Sequence edits in a minibinder designed against UPF0235 protein H0W35_04040

The target was UPF0235 protein H0W35_04040 from an Actinomycetes bacterium.

Target sequence: MEGPSTRLRLRVSPGAPRSEIVGSHGEAWKVRVAAAPESGKANRAVADLLAATFEIPRARITIVNGKTSRDKTVVVEGLTSEVAGERLSVPAGAR

Starting sequence of the 64-residue minibinder: QELWNIDFTDPDYSIIELVEIYYNYRNNGYSSYKEMVKDAIKEKLKKSGGKIYSKGDDILVYLP

Backbone model:
């Protein structure tokens, strides 16, 4: 019924000087966000980073697990896992 | 309230990364988080044999 969606596992480092995708980290993607480790601010920063990376509206990004944890599960609507992996593997400067 | 269960002593934090986080929290007025990060730096340095010195809100870190 729904179009494609992708499930991502993240390892998040809050408090960094800038938000960025660091790279793969085991079975997860390591990301840094420039926000304090408060559920509202840091989670918003994660969603904003992914939305910019995937070039989709933030509304298509849902943190479904780990809202107060560095280890998060995110569902991204409107992307295949192949496309998501391609976008996450590209250095930020090449976009 | 809305705090993450975060452990800045986690091995996937480097001391250099923690120093960057320390100054970011200092510069943005997150005093409690700043102190948590400073404590984590101290713990990691204890284990590795390095040293940390403080002068006000500035820290000097000597790596092993």
């Amino acid at each position: 019924m729904e179009g494609p969606s992708t499930r991502l596992r993240l390892r998040v480092s809050p408090g960094a000087p800038r938000s960025e995708i660091v790279g793969s980290h085991g079975e997860a993607w390591k990301v840094r966000v420039a926000a304090a480790p408060e559920s509202g601010k840091a989670n918003r920063a994660v969603a904003d980073l992914l939305a910019a990376t995937f070039e989709i509206p933030r509304a298509r990004i849902t943190i479904v697990n780990g809202k107060t944890s560095r280890d998060k599960t995110v569902v991204v609507e409107g992307l295949t896992s192949e496309v998501a992996g391609e976008r996450l593997s590209v250095p930020a400067g090449a976009r | 309230q809305e705090l993450w269960n975060i452990d800045f002593t986690d091995p996937d934090y480097s001391i250099i990364e923690l120093v960057e986080i320390y100054y970011n929290y200092r510069n943005n007025g997150y005093s409690s988080y700043k102190e948590m990060v400073k404590d984590a730096i101290k713990e990691k340095l204890k284990k590795s044999g390095g040293k940390i010195y403080s002068k006000g809100d500035d820290i000097l870190v000597y790596l092993p």

Every structure was modelled, and every statement about binding is a prediction drawn from a computed interface score rather than a measurement.

Each candidate was made from, and compared with, the best design so far, termed the parent sequence. The first carried W4K, at a loop tryptophan whose contacts were unknown because the starting design had no reliable placement on the target. It was a poorer predicted binder. It also lacked a reliable placement, so contacts could not explain the decline.

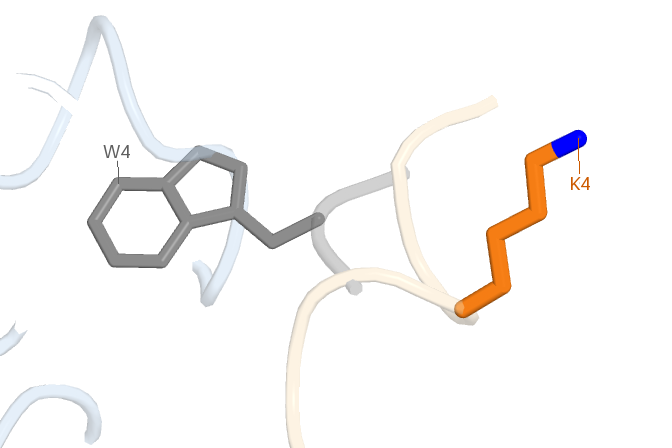
W4K, with the old binder laid onto the new pose and no target residue near enough to draw; close-ups show old side chains in gray, new ones in orange and target residues in blue. Dashes in these pictures mark polar contacts in a single prediction; the text counts only contacts that most of the models share.

W4F replaced the same tryptophan with a smaller aromatic residue. This candidate was inferior by the score. Its position remained uncertain, although the result hinted that an aromatic ring alone could not stand in for tryptophan.

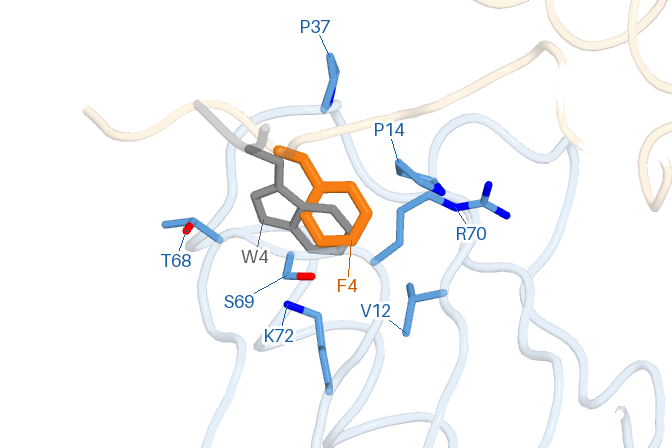
W4F among target residues including Pro14, Pro37, Thr68 and Arg70.

I21T altered an isoleucine in the binder's first helix, again without assignable contacts. The candidate was a far better predicted binder and became the parent sequence. The binder now adopted a credible pose, with Thr21 against target Gly15. A smaller, more polar side chain probably suited a close approach to the glycine's exposed backbone.

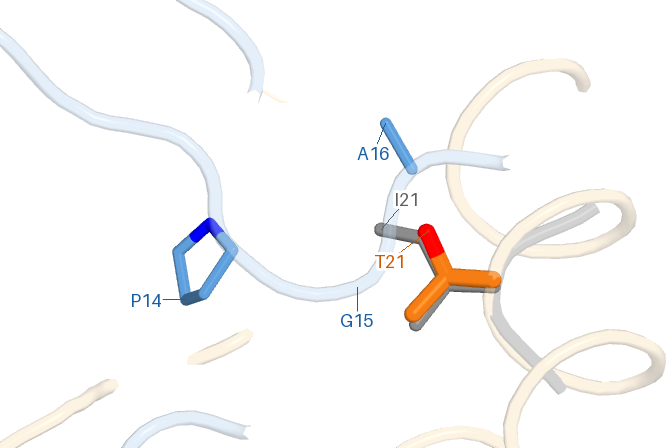
I21T beside target Pro14, Gly15 and Ala16.

E2D and Y13R were made together. Binder Glu2 had hydrogen-bonded through its backbone to target Ser39 and touched Thr68, while binder Tyr13 had rested against target Ser13 and Arg70. The pair was expected to reduce affinity greatly, and the pose became uncertain. An arginine beside target Arg70 may have been repelled, but neither edit was isolated.

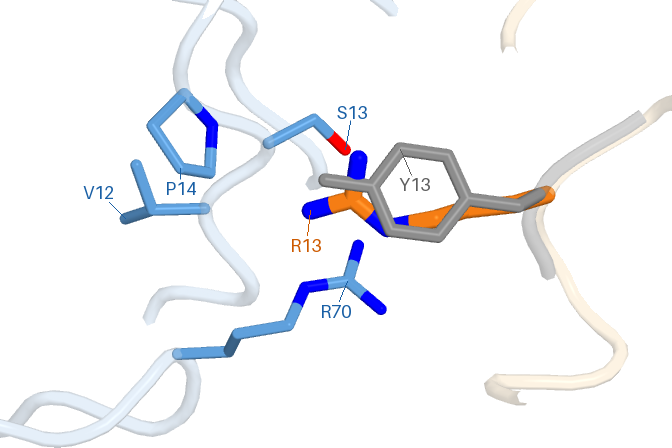
Y13R, laid onto the earlier pose, with target Val12, Ser13, Pro14 and Arg70.

F8Y added a hydroxyl to a loop phenylalanine that had no persistent target contact. The candidate was superior by the score, and the edit was kept. Tyr8 only grazed target Pro37, and binder Tyr13 lost its contact with target Ser13, so the interface offered no clear explanation.

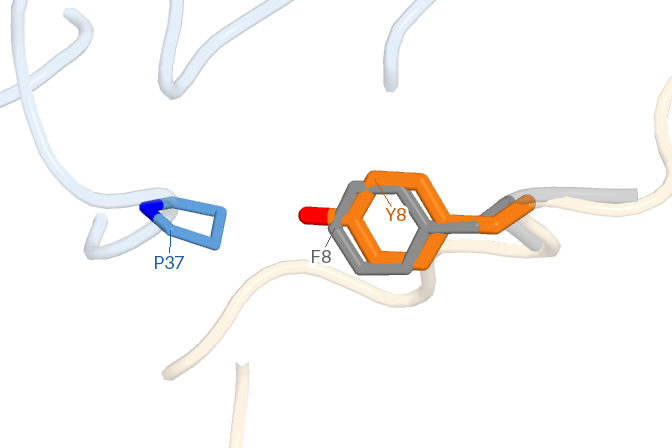
F8Y near target Pro37.

The next candidate combined I6L and D12A. Binder Ile6 had lain against target Pro14, and binder Asp12 had formed salt bridges with target Arg11 and Arg70. It was a much poorer predicted binder and could not be placed reliably. Removing a negative charge from this basic patch was a plausible cause, though leucine's different branching may have contributed.

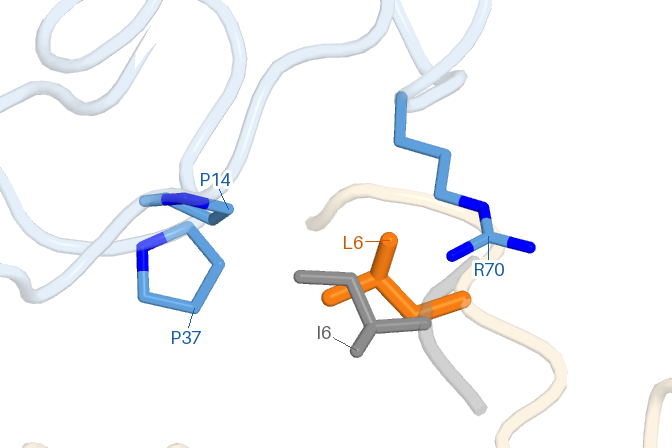
I6L with target Pro14, Pro37 and Arg70.

W4D and Y25S exchanged two aromatic residues for small polar ones. Binder Trp4 had nestled among target Val12, Pro14, Pro37 to Ser39, Ala42, Thr68 to Arg70 and Lys72, hydrogen-bonding to the backbones of Pro37 and Lys67. Tyr25, in the binder's first helix, had covered target Gly15 and Pro37. The candidate was far inferior by the score. No dependable pose remained, presumably because so much packing surface had been removed at once.

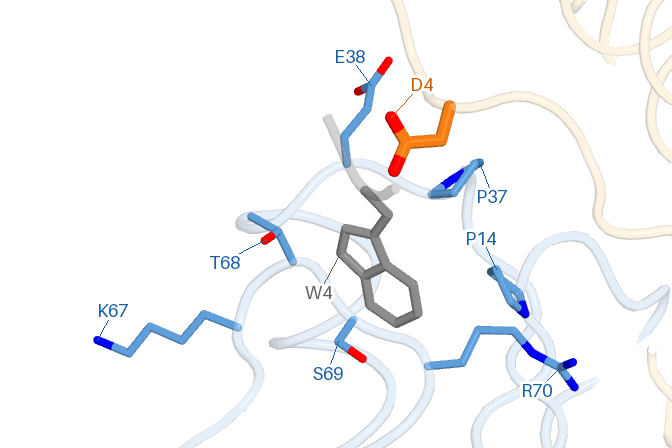
W4D, laid onto the earlier pose, with target residues including Pro14, Pro37, Glu38 and Arg70.

E17L replaced a first-helix glutamate that had hydrogen-bonded to target Ser13. The edit was expected to reduce affinity sharply, and it left the binder without a trustworthy placement. In this sequence background, leucine apparently could not make up for the polar group it displaced.

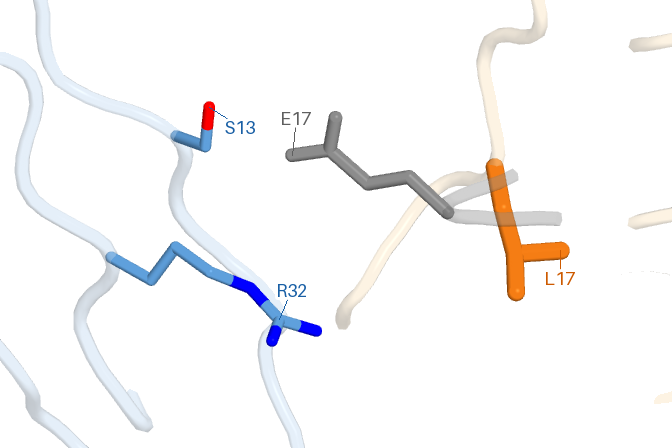
E17L, laid onto the earlier pose, with target Ser13 and Arg32.

S31K and M36Q changed two residues of the binder's second helix, neither in regular contact with the target. The candidate was a better predicted binder and became the parent sequence. Neither new residue engaged the target, but binder Tyr13 regained target Ser13, and binder Glu17 gained a salt bridge to target Arg32. The benefit was probably indirect and could not be assigned to either edit.

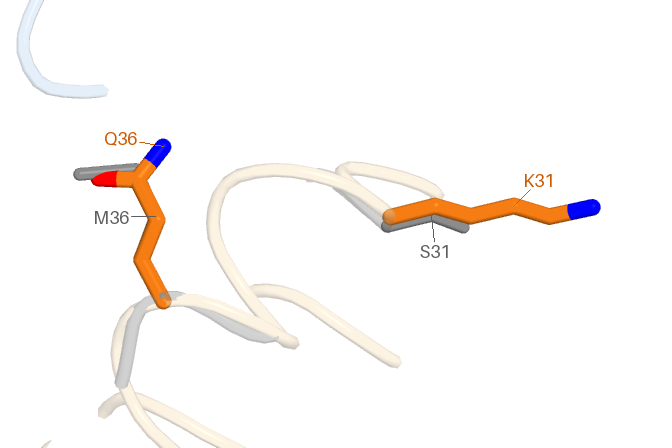
S31K and M36Q, with no target residue near enough to draw.

Y25F removed the hydroxyl from the ring lying on target Gly15 and Pro37, while K38R changed a second-helix residue with no lasting target contact. The candidate was about equal by the score, and the parent sequence stood. Phe25 kept the same contacts and binder Arg38 gained none, suggesting that the ring mattered more than the hydroxyl at position 25.

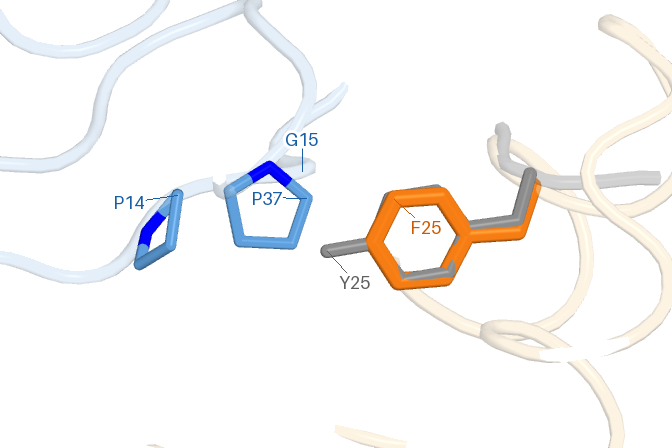
Y25F with target Pro14, Gly15 and Pro37.

E17L was then paired with I16S. Binder Ile16 had made no stable target contact, whereas Glu17 by now had a hydrogen bond to target Ser13 and salt bridges to Lys30 and Arg32. The pair was expected to enhance affinity, and both edits were carried forward. Ser16 stayed off the target, and Leu17 settled against target Ala16 and Arg32. Binder Tyr13 and Thr21 gained hydrogen bonds to the backbones of target Pro14 and Gly15, respectively, and binder Tyr30 gained one to target Lys41. Binder Asn5 and Asp12 lost backbone hydrogen bonds to target Thr68 and Lys30, and binder Glu20 lost its salt bridge to target Arg32.

The helix seemed to have traded charge pairs for a closer fit to the target backbone. Because E17L alone had fared badly, leucine's value probably depended on Ser16, on the intervening second-helix edits, or on both.

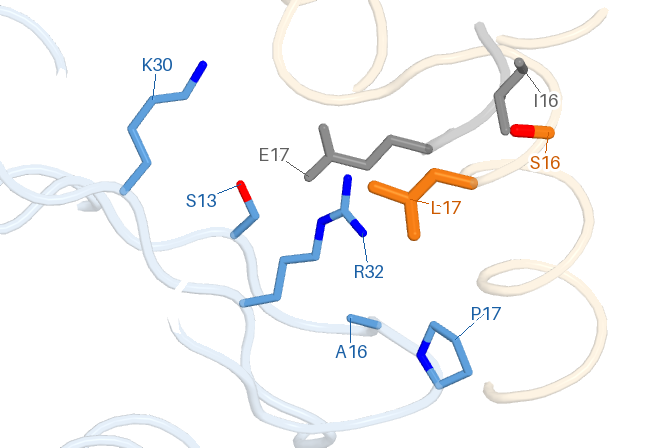
E17L and I16S with target Ser13, Ala16, Pro17, Lys30 and Arg32.

N24S and L45A came next. Binder Asn24, in the first helix, had hydrogen-bonded to the backbones of target Gly15 and Ala16; binder Leu45, in the second, had no consistent target contact. The candidate was a far poorer predicted binder. Ser24 reached only Gly15, and although the bond from binder Asn5 to target Thr68 returned, binder Asp12, Tyr13 and Leu17 lost links to target Lys30, Pro14 and Ala16, respectively. Serine may have been too short, or alanine may have loosened the binder's own fold.

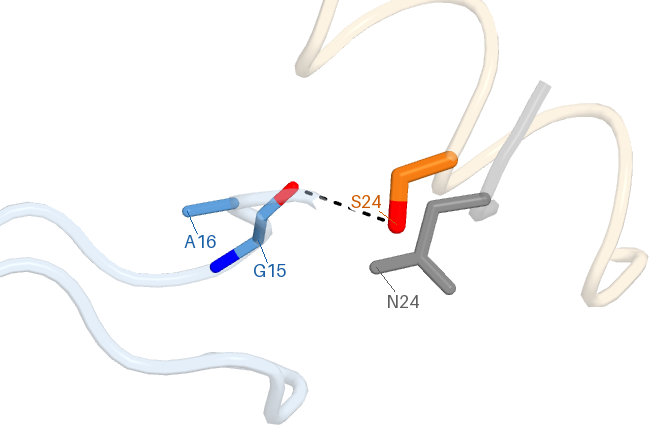
N24S beside target Gly15 and Ala16.

I6D introduced a charge where the loop isoleucine had touched target Pro14, Pro37 and Arg70. The candidate was far inferior by the score and had no well-defined pose. Despite the nearby arginine, this site appeared to need a nonpolar group, since proline rings offer a carboxylate little in exchange for lost water.

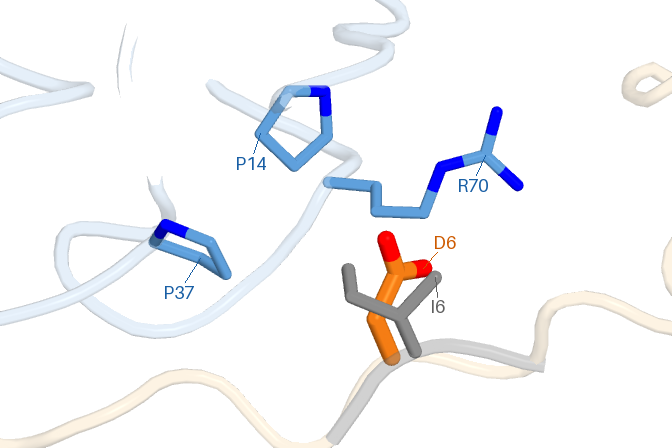
I6D with target Pro14, Pro37 and Arg70.

D12N neutralized the loop aspartate that had formed salt bridges with target Arg11, Lys30 and Arg70. It was expected to reduce affinity substantially. Asn12 held no lasting contact, and binder Tyr13 and Thr21 lost their hydrogen bonds to the target backbone, though binder Asn5 regained its own. As asparagine is close to aspartate in size, the result pointed to the charge itself.

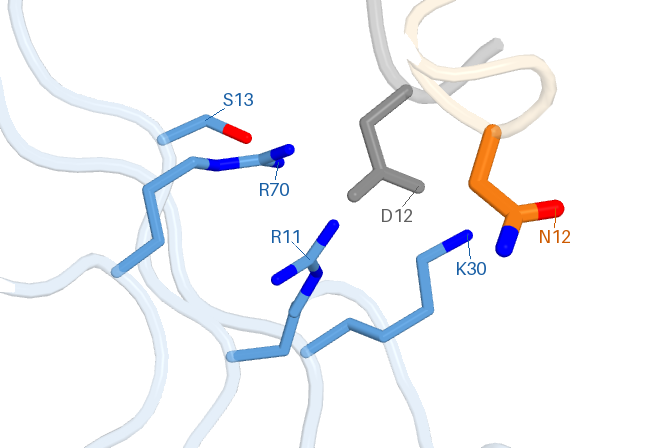
D12N with target Arg11, Ser13, Lys30 and Arg70.

E2S and D12W altered both the glutamate beside target Ser39 and Thr68 and that same salt-bridging aspartate. The candidate was a much poorer predicted binder, and its placement was unresolved. This agreed with a need for negative charge at position 12, although tryptophan's bulk or E2S could have shared the responsibility.

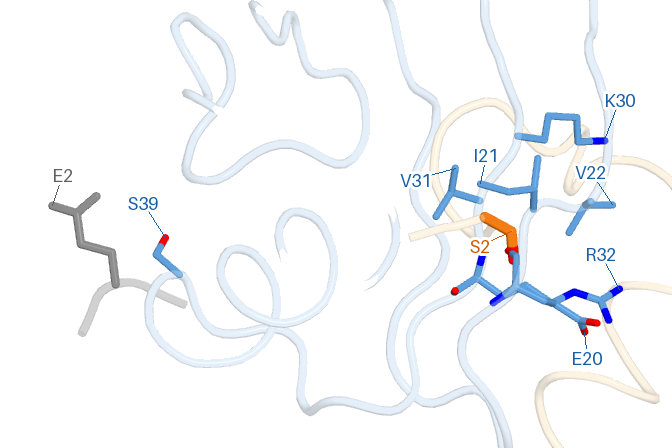
E2S, laid onto the earlier pose, with target residues including Lys30, Arg32 and Ser39.

L17E restored glutamate where leucine had leaned on target Ala16 and Arg32, leaving binder Ser16 in place. The candidate was inferior by the score. Glu17 bonded again to target Ser13 and Lys30, and the earlier contacts of binder Asn5, Asp12 and Glu20 returned. However, binder Tyr13 and Thr21 lost their hydrogen bonds to the target backbone, and binder Trp4 lost target Arg70. Leucine therefore helped in this background, perhaps through the fit it allowed other residues.

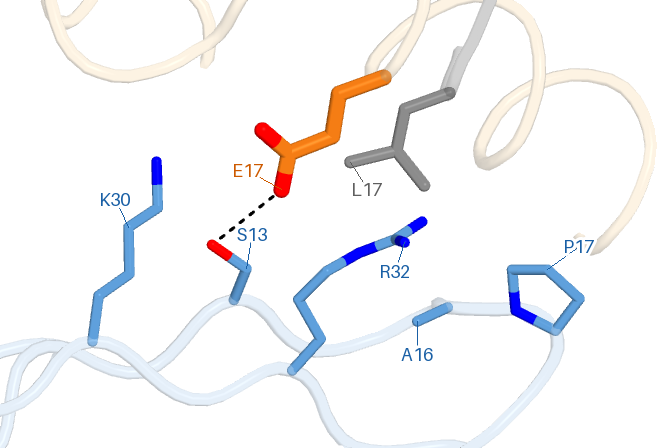
L17E with target Ser13, Ala16, Pro17, Lys30 and Arg32.

Y25G and Y30W changed two binder tyrosines. Tyr25 had covered target Gly15 and Pro37, while Tyr30, in a loop, had touched target Ala36 and hydrogen-bonded to Lys41. The pair was expected to reduce affinity greatly. Gly25 made no stable contact, Trp30 lay against target Gly15, Ala35 and Ala36 without the Lys41 bond, and binder Tyr33 lost target Ala36 and Glu38. The larger ring may have displaced Tyr33, and glycine may have both left a gap and weakened the helix; these effects were not separated.

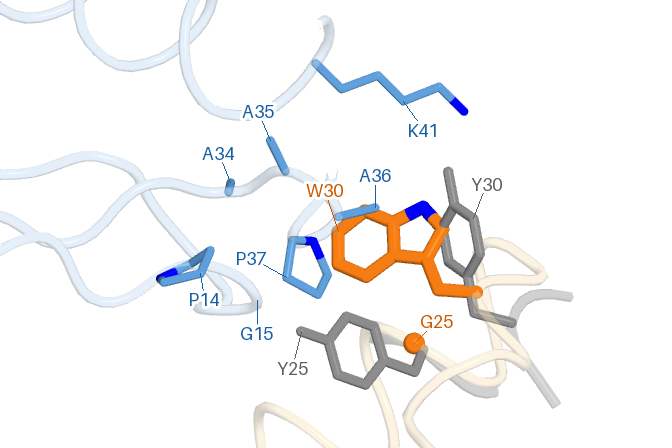
Y30W and Y25G with target residues including Gly15, Ala35, Ala36, Pro37 and Lys41.

E2K reversed the charge of the residue that touched target Thr68 and hydrogen-bonded through its backbone to Ser39. The candidate was a poorer predicted binder. Lys2 kept the backbone bonds but lost Thr68, while binder Asp12 gained packing against target Arg70. The lost contact, or added positive charge near a basic surface, may have accounted for the decline.

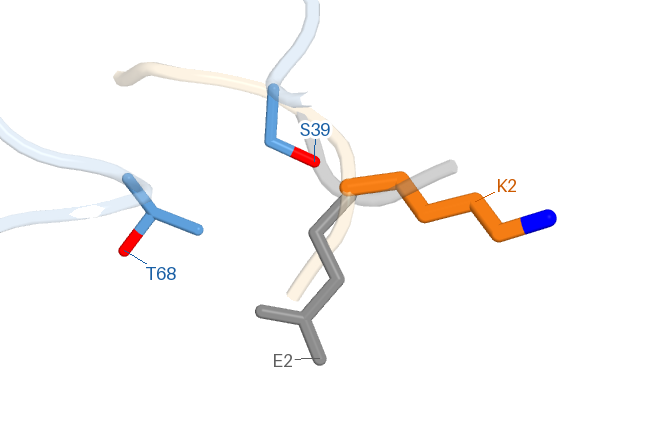
E2K beside target Ser39 and Thr68.

W4E put glutamate in place of the tryptophan enclosed by the target segments around Pro14, Pro37 and Thr68. The candidate was inferior by the score. Glu4 merely brushed target Pro37, binder Glu2 lost target Thr68 and a backbone bond to Ser39, and binder Leu3 lost target Glu38. Binder Gln1 formed new hydrogen bonds to target Ser69 and Arg70, which may have partly offset the emptied pocket.

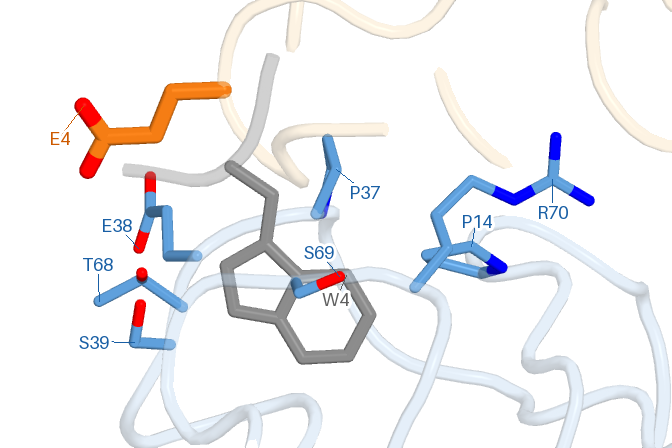
W4E among target residues including Pro14, Pro37, Ser39 and Arg70.

The best design overall was the candidate that added I16S and E17L to the retained I21T, F8Y, S31K and M36Q. It was a far better predicted binder than the starting design, and its interface was modelled with confidence.

Final sequence: QELWNIDYTDPDYSISLLVETYYNYRNNGYKSYKEQVKDAIKEKLKKSGGKIYSKGDDILVYLP

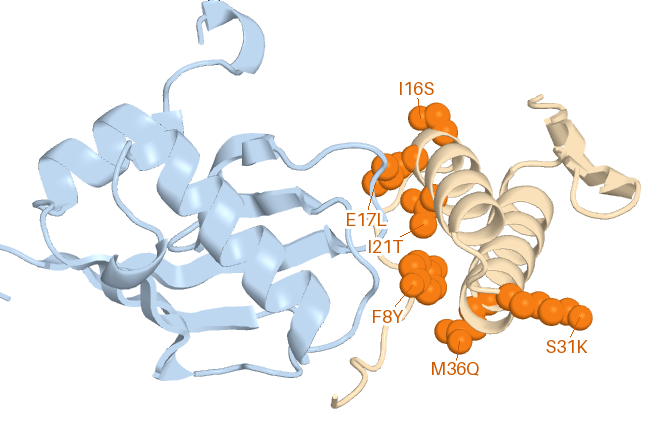
The final complex, with the target in pale blue, the binder in pale orange and side chains that differ from the start as orange spheres.

Taken together, the predictions favored a binder whose N-terminal loop supplied tryptophan at position 4 for the pocket between target loops, nonpolar isoleucine at 6 against target Pro14 and Pro37, and a negative charge at 12 for target Arg11, Lys30 and Arg70. Binder Asp10 met the same arginines but was never varied. Glutamate was preferred to lysine at position 2.

In the first helix, the predictions favored side chains that fitted the target backbone around Gly15 and Ala16: threonine at 21 and, on the weaker evidence of paired edits, asparagine at 24 and an aromatic ring at 25. Leucine at 17 was favored only once Ser16, Lys31 and Gln36 were present in the binder. Binder Tyr30 and Tyr33 extended the interface across target Ala36 to Glu38 and Lys41. The predictions argued against replacing binder Trp4, placing an acid at 6 or neutralizing 12, and more tentatively against shrinking the side chains at 24 and 25.